# A nanobody against mimivirus ankyrin repeat protein L677

The surface this nanobody covers is a helical patch near the C-terminal end of the target sequence, where nonpolar side chains lie beside a few acidic ones. The target is putative ankyrin repeat protein L677 of Acanthamoeba polyphaga mimivirus, or possibly one domain of it.

Target sequence: MNIVMFFFDNYMFSDFNKSSLEIACIENDIGTVKKIINLNPNLDISHCLNLAIESKNYQIVKFLLKKNISNSVLLEAYDCACINGKISIMELLIQYLNNKSIVS

Starting nanobody: EVQLVESGGGLVQPGGSLRLSCAASGFTFSLFFMSWVRQAPGKGLEWIGRILVPVFTDYNPSLKSLVTISRDNSKNTLYLQMNSLRAEDTATYYCARTFFFGIRGAYWGQGTTVTVSS

Structure prediction before any mutation:
């Protein structure tokens, strides 16, 4: 492995799971999403939640909302759904926010 | 077309209370953040607060003790309750449909004027 290949491999390896998760969220590949997230339970999912919303991948959004998500991430996701005109996702987010308030 | 119409303004004496209303139409009211903003004569806009659901209701800290924002989604109406009114609360009061993290794409009403004077 030469120096150029080593640098390229290290760069791509450090971003591999993040890039694969983002592609899976865009392409509605819930199996890959579940696999990556279950193997990396502390992974920051905020960007991938927004990508799933923009792509109208409702089932991926529902899955990501089952994770421990901060209020700031939820409010960013709400603005993302609102800006992109995703009414059904806005309804889902409001139901989740109401249930989170009641449960907690 | 989004329409927001404020009402309930008028003349009120210092120490008094007033409830403003904002009738909304042209969109699914229950799905959106709604905000109150005011502008005193000759001054800039001052944010009062916003509401989506009860757990996401925020106030300007300087006004929090004086105001309560509520909404009735069955009536498509936003409310602002103001108590212990002072002369400096004299302003035009606007309701707005806003985002949480910004005011881009906000829709505004025409405003209702509140005058606090003896």
């Amino acid at each position: 492995m030469n120096i150029v290949m080593f640098f390229f491999d290290n760069y791509m390896f450090s971003d591999f799971n993040k890039s694969s998760l983002e592609i899976a969220c865009i392409e509605n590949d819930i199996g890959t999403v579940k696999k990556i997230i279950n193997l990396n339970p502390n992974l920051d999912i905020s960007h991938c939640l927004n990508l799933a919303i923009e792509s109208k991948n409702y089932q991926i959004v529902k899955f990501l909302l089952k994770k421990n998500i901060s209020n700031s991430v939820l409010l960013e996701a709400y603005d993302c759904a609102c800006i992109n005109g995703k009414i059904s996702i806005m309804e889902l987010l409001i139901q989740y926010l109401n249930n989170k308030s009641i449960v907690s | 077309e989004v329409q927001l119409v404020e009402s309930g303004g008028g003349l009120v004496q210092p120490g008094g209370s007033l409830r403003l209303s904002c009738a909304a139409s042209g969109f699914t009211f229950s799905l959106f953040f709604m905000s109150w903003v005011r502008q005193a004569p000759g001054k800039g806009l001052e944010w009062i607060g916003r509401i989506l659901v009860p757990v996401f209701t925020d106030y300007n800290p300087s006004l929090k003790s004086l105001v309560t924002i509520s909404r009735d989604n069955s009536k498509n109406t936003l409310y602002l309750q103001m108590n212990s009114l002072r002369a400096e609360d004299t302003a035009t009061y606007y309701c707005a449909r806003t985002f949480f993290f910004g005011i881009r794409g906000a829709y505004w009403g025409q405003g209702t004027t509140v005058t606090v004077s003896s």

Every structure here, and the effect of every substitution, is computed rather than measured. Numbering runs sequentially along each chain, without an antibody scheme. Each mutant of the binder is compared with its parent, the best design so far.

## CDR3 and the target's Leu75 to Ile83

The binder's Phe99 rests on target Asp79, Cys82 and Ile83, while its Phe101 touches target Leu75 and Glu76 and makes a backbone hydrogen bond to Asp79. Do Phe99His and Phe101Lys together push affinity up or down?

Down, by prediction. No reliable pose emerges. Histidine may be too polar for the Cys82 and Ile83 patch, but the two effects cannot be separated.

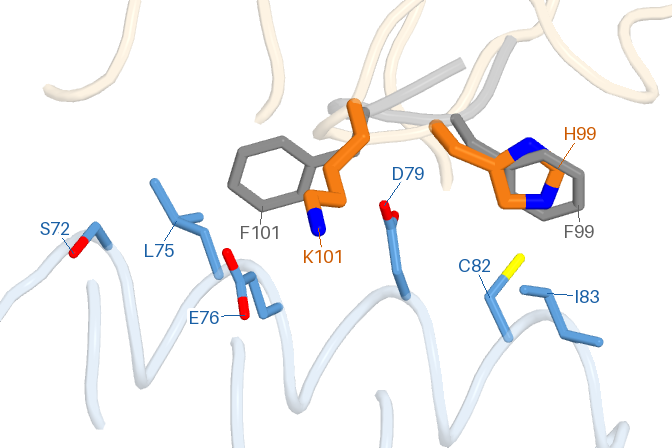
Phe99His and Phe101Lys near target Leu75, Glu76, Asp79, Cys82 and Ile83, with old side chains gray, new ones orange and target residues blue. In every panel, a dashed line is a polar contact in that particular model; the discussion ignores those that don't recur across predictions.

Does Phe99Tyr alone, changing the ring that meets target Asp79, Cys82 and Ile83, give the target a stronger partner?

No, an equivalent one is predicted, so the parent stays. Tyrosine touches the same residues, which suggests that the ring does the packing and the hydroxyl adds little.

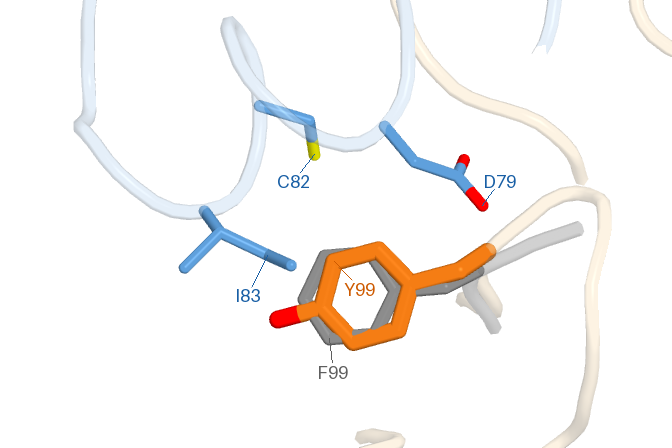
Phe99Tyr beside target Asp79, Cys82 and Ile83.

## CDR2 and its neighboring loops

The binder's Val53 only grazes target Ile94 and Asn98, and its Val55 leans on target Ser101. Which way does affinity move with Val53Leu and Val55Asn?

Predicted affinity stays put, and neither is kept. Leu53 reaches target Leu97 and Asn98, while Asn55 finds no lasting partner. Binder Phe33 gains a backbone hydrogen bond to target Tyr78, but binder Leu52 leaves Tyr78 and Ile94, so gains and losses may cancel.

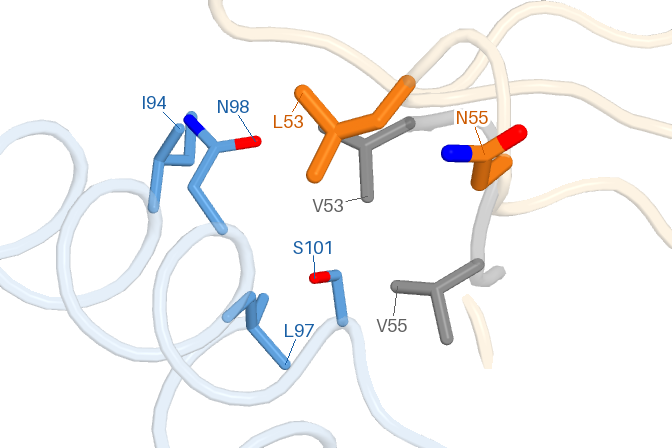
Val53Leu and Val55Asn near target Ile94, Leu97, Asn98 and Ser101.

Now pair Val53Leu, at that same loose contact, with Phe101Ser, which removes the ring lying on target Leu75 and Glu76. Would this compromise the binder's hold?

Unlikely; the hold is predicted to tighten, and this mutant becomes the parent. Leu53 again meets target Leu97 and Asn98, while binder Leu52 loses target Tyr78. The new serine keeps the backbone hydrogen bond to target Asp79 and adds one from its hydroxyl. A polar residue may suit this acidic spot better than phenylalanine, though neither substitution is tested alone.

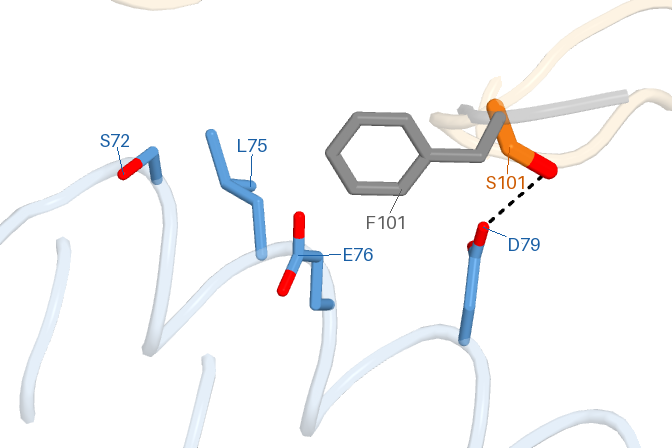
Phe101Ser near target Ser72, Leu75, Glu76 and Asp79.

Binder Phe32 sits against target Cys82 and Met90, and binder Leu53 against target Leu97 and Asn98. Do Phe32Ala and Leu53Met improve affinity?

No, computed affinity drops sharply, and the mutant cannot be placed with confidence. Shrinking a ring to a methyl group plausibly leaves a nonpolar gap, but the flexible methionine may share the blame.

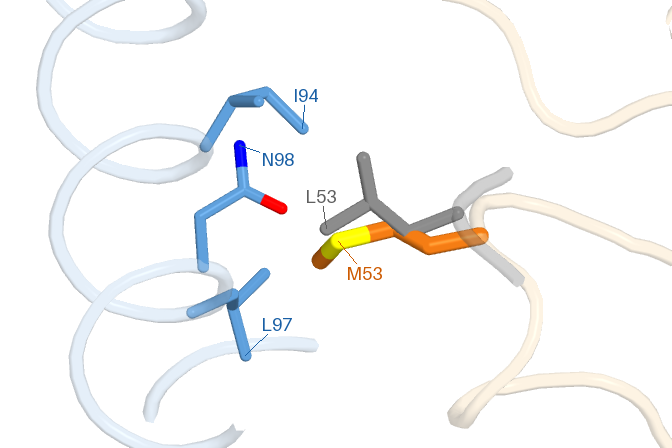
Leu53Met beside target Ile94, Leu97 and Asn98.

The binder's Phe56 spans target Asn71, Leu75 and Leu97. Does Phe56Leu send affinity up or down?

Up, in the prediction, and Leu56 is carried forward. Here it touches only Leu97, so the contacts do not explain the gain. Perhaps a smaller nonpolar side chain lets the loop settle more easily.

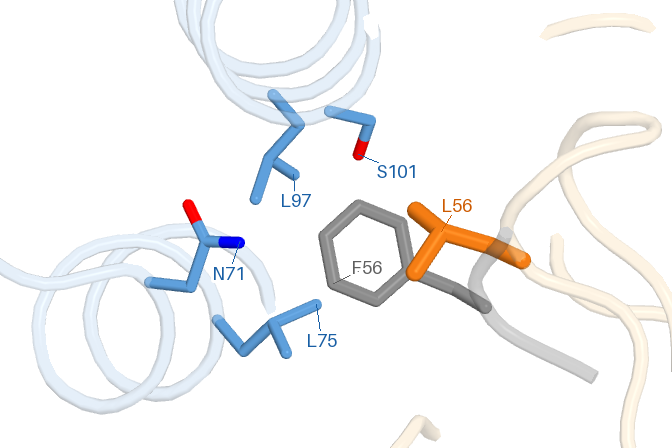
Phe56Leu among target Asn71, Leu75, Leu97 and Ser101.

With binder Val55 on target Ser101, and binder Phe99 on target Asp79, Cys82 and Ile83, do Val55Asn and Phe99Tyr make a stronger partner?

No, the modelled partner is about equal, and the parent stands. Asn55 just brushes the target's serine, Tyr99 keeps Cys82 and Ile83, and binder Leu56 slips off target Leu97. The lost contacts appear to matter little.

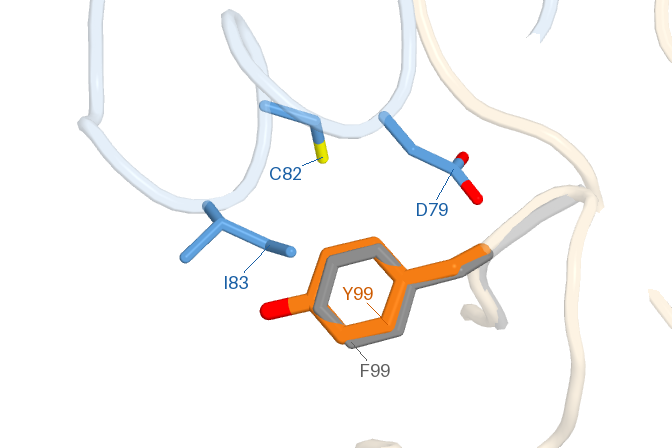
Phe99Tyr with target Asp79, Cys82 and Ile83.

Where does affinity go if Val55Asn, again beside target Ser101, comes with Ile103Pro, at a CDR3 position that has no steady contact with the target?

Nowhere, by computation, so both are left behind. Asn55 hydrogen-bonds to the backbone of target Leu97, and Pro103 remains out of steady contact. The new bond may merely replace one to water.

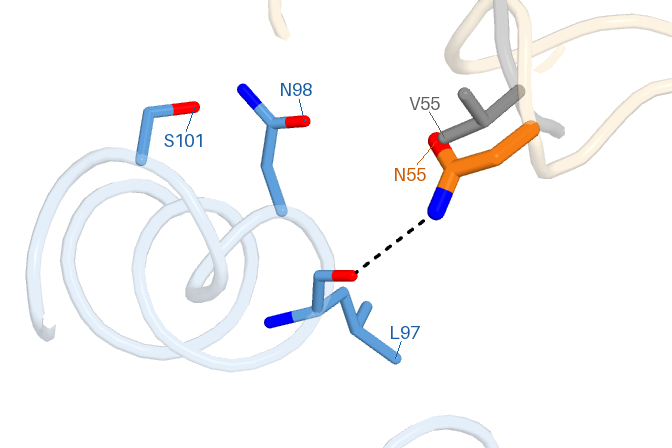
Val55Asn near target Leu97, Asn98 and Ser101.

## Around the target's Tyr78 and out to the rim

Binder Phe33 lies on target Leu75 and Tyr78, and binder Ser101 bonds to target Asp79 through backbone and side chain. Would Phe33Tyr with Ser101Asn loosen the hold?

Probably not; the predicted hold is much the same, and the parent remains. Tyr33 leaves Leu75 but touches Tyr78 and makes a backbone hydrogen bond to it. Binder Val55 and Leu56 pick up target Ile102, with Leu56 leaving target Leu97. Asn101 keeps only the backbone bond to Asp79, suggesting that the serine's hydroxyl is dispensable.

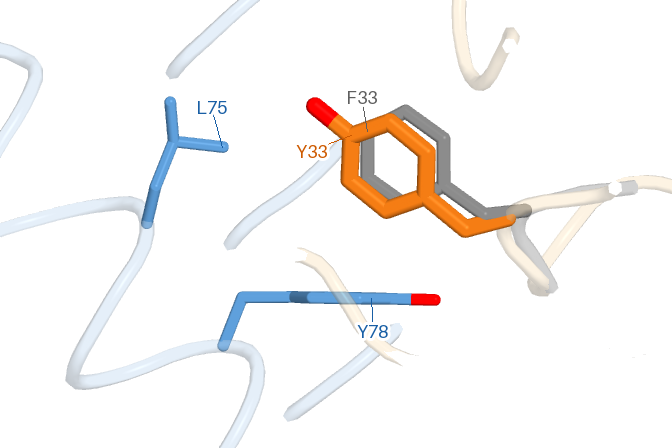
Phe33Tyr beside target Leu75 and Tyr78.

The binder's Leu52 nestles against target Ile94. Does Leu52Tyr improve affinity?

No, predicted affinity falls steeply, and leucine stays. There is no dependable pose to inspect, but a likely reading is that this nonpolar site cannot accommodate a long, rigid ring with a polar tip.

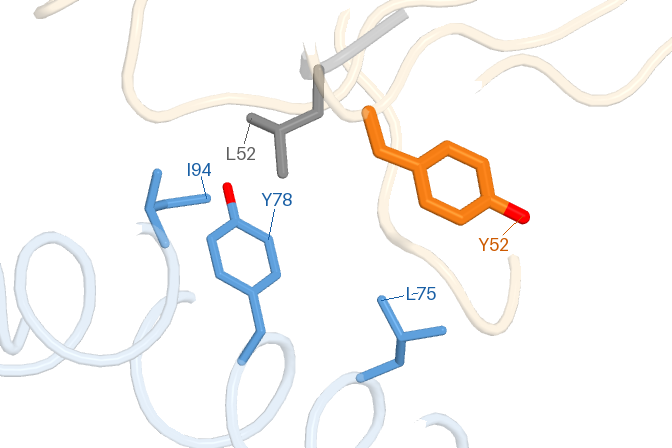
Leu52Tyr near target Leu75, Tyr78 and Ile94.

Val55Gly removes the side chain resting on target Ser101. Does that push affinity up or down?

Neither, the prediction suggests, and valine is retained. Glycine hardly reaches the serine, so that contact seems to contribute little.

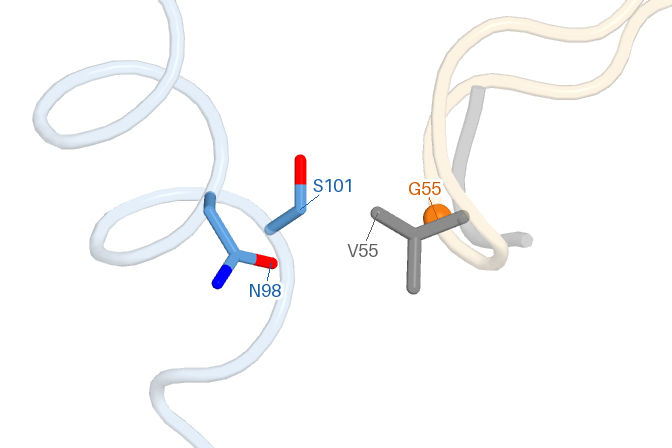
Val55Gly near target Asn98 and Ser101.

Binder Phe33 covers target Leu75 and Tyr78, and binder Phe99 covers target Asp79, Cys82 and Ile83. Do Phe33Val and Phe99Tyr give the target a stronger partner?

Yes, a stronger one is predicted, and it becomes the parent. Val33 keeps Tyr78, and Tyr99 keeps Cys82 and Ile83. Phe99Tyr was neutral in an earlier parent, which points toward Val33, although that is never tried alone. Neither residue adds a contact to explain the gain; less crowding is one possibility.

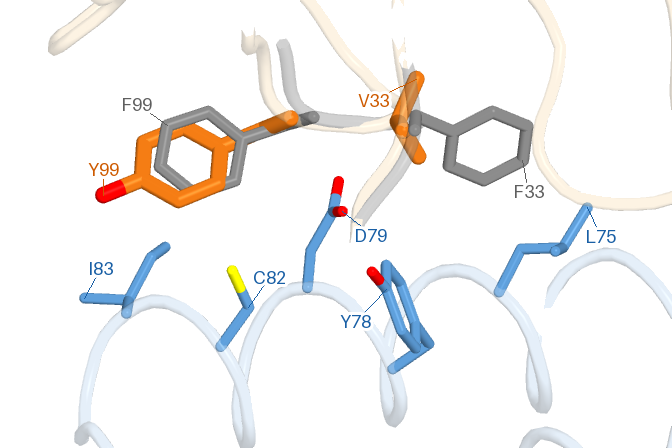
Phe33Val and Phe99Tyr with target Leu75, Tyr78, Asp79, Cys82 and Ile83.

The binder's Phe100 touches target Leu75, and both it and binder Ser101 hydrogen-bond to target Asp79. Would Phe100Leu and Ser101Lys compromise the hold?

Unlikely; the computed hold is about level, and neither is adopted. Leu100 meets target Leu75, Tyr78 and Asp79, while Lys101 lacks the serine's side-chain bond. Binder Val55 and Leu56 trade target Ser101 and Leu97 for Ile102. Both backbone bonds to Asp79 survive, which may explain the tolerance.

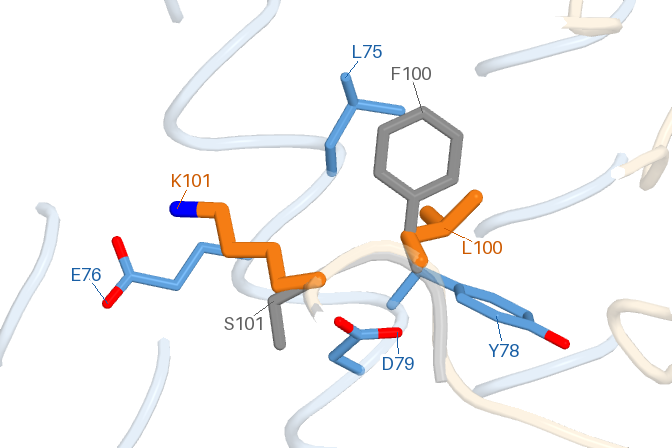
Phe100Leu and Ser101Lys near target Leu75, Glu76, Tyr78 and Asp79.

Which way does affinity move when Val55Asn, by itself, replaces the valine against target Ser101?

It is predicted to stay put, and so the parent is unchanged. Asn55 skims target Val103, binder Phe32 gains target Ile87, and binder Leu56 shifts from target Leu97 to Ile102. Position 55 behaves like a permissive rim site.

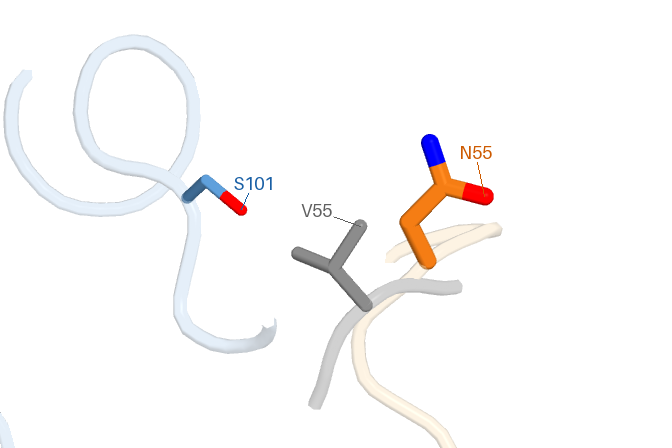
Val55Asn beside target Ser101.

## The target's Glu91, Ile94 and Leu97

Binder Leu31 lies against target Glu91 and Ile94, with a backbone hydrogen bond to target Tyr78, while binder Leu56 touches target Leu75 and Leu97 in this parent. Do Leu31His and Leu56Glu improve affinity?

No, modelled affinity drops a long way, leaving no trustworthy pose. Burying polar or charged groups in place of leucines is probably costly, though either substitution could be responsible.

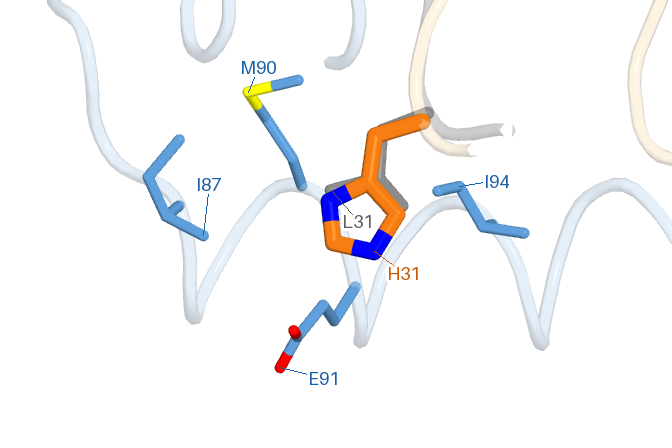
Leu31His near target Ile87, Met90, Glu91 and Ile94.

## The whole interface

The best design carries Phe33Val, Val53Leu, Phe56Leu, Phe99Tyr and Phe101Ser. It is predicted to bind far better than the starting nanobody, with moderate confidence in the modelled interface.

Final nanobody: EVQLVESGGGLVQPGGSLRLSCAASGFTFSLFVMSWVRQAPGKGLEWIGRILLPVLTDYNPSLKSLVTISRDNSKNTLYLQMNSLRAEDTATYYCARTYFSGIRGAYWGQGTTVTVSS

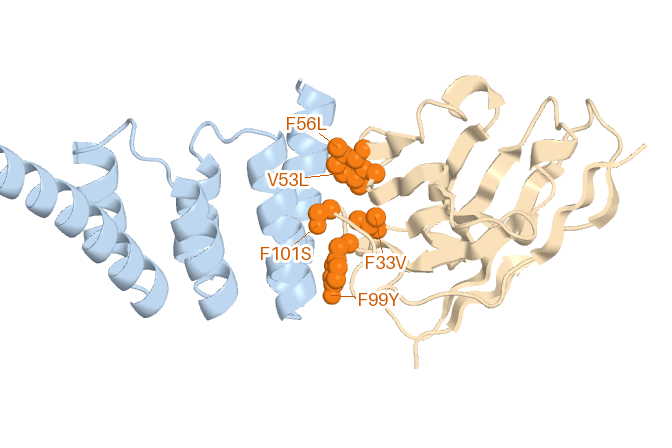
The final complex, with the target pale blue, the binder pale orange and side chains that differ from the start as orange spheres.

What does this target want from a binder? The predictions favor a nonpolar core: binder Leu31 and Leu52 on target Ile94, binder Phe32 on target Cys82 and Met90, and binder Leu53 and Leu56 around target Leu97. Larger is not always favored, since leucine beats phenylalanine at binder position 56 and valine suffices at 33, against target Tyr78.

In CDR3, they favor phenylalanine or tyrosine at 99, over target Cys82 and Ile83, and backbone hydrogen bonds from 100 and 101 to target Asp79. Binder position 100 accepts phenylalanine or leucine, 101 accepts several polar side chains, and 55 in CDR2 seems indifferent among those tried.

The predictions argue most directly against tyrosine at binder position 52. On the evidence of paired substitutions only, they also discourage alanine at 32 with methionine at 53, histidine at 31 with glutamate at 56, and histidine at 99 with lysine at 101.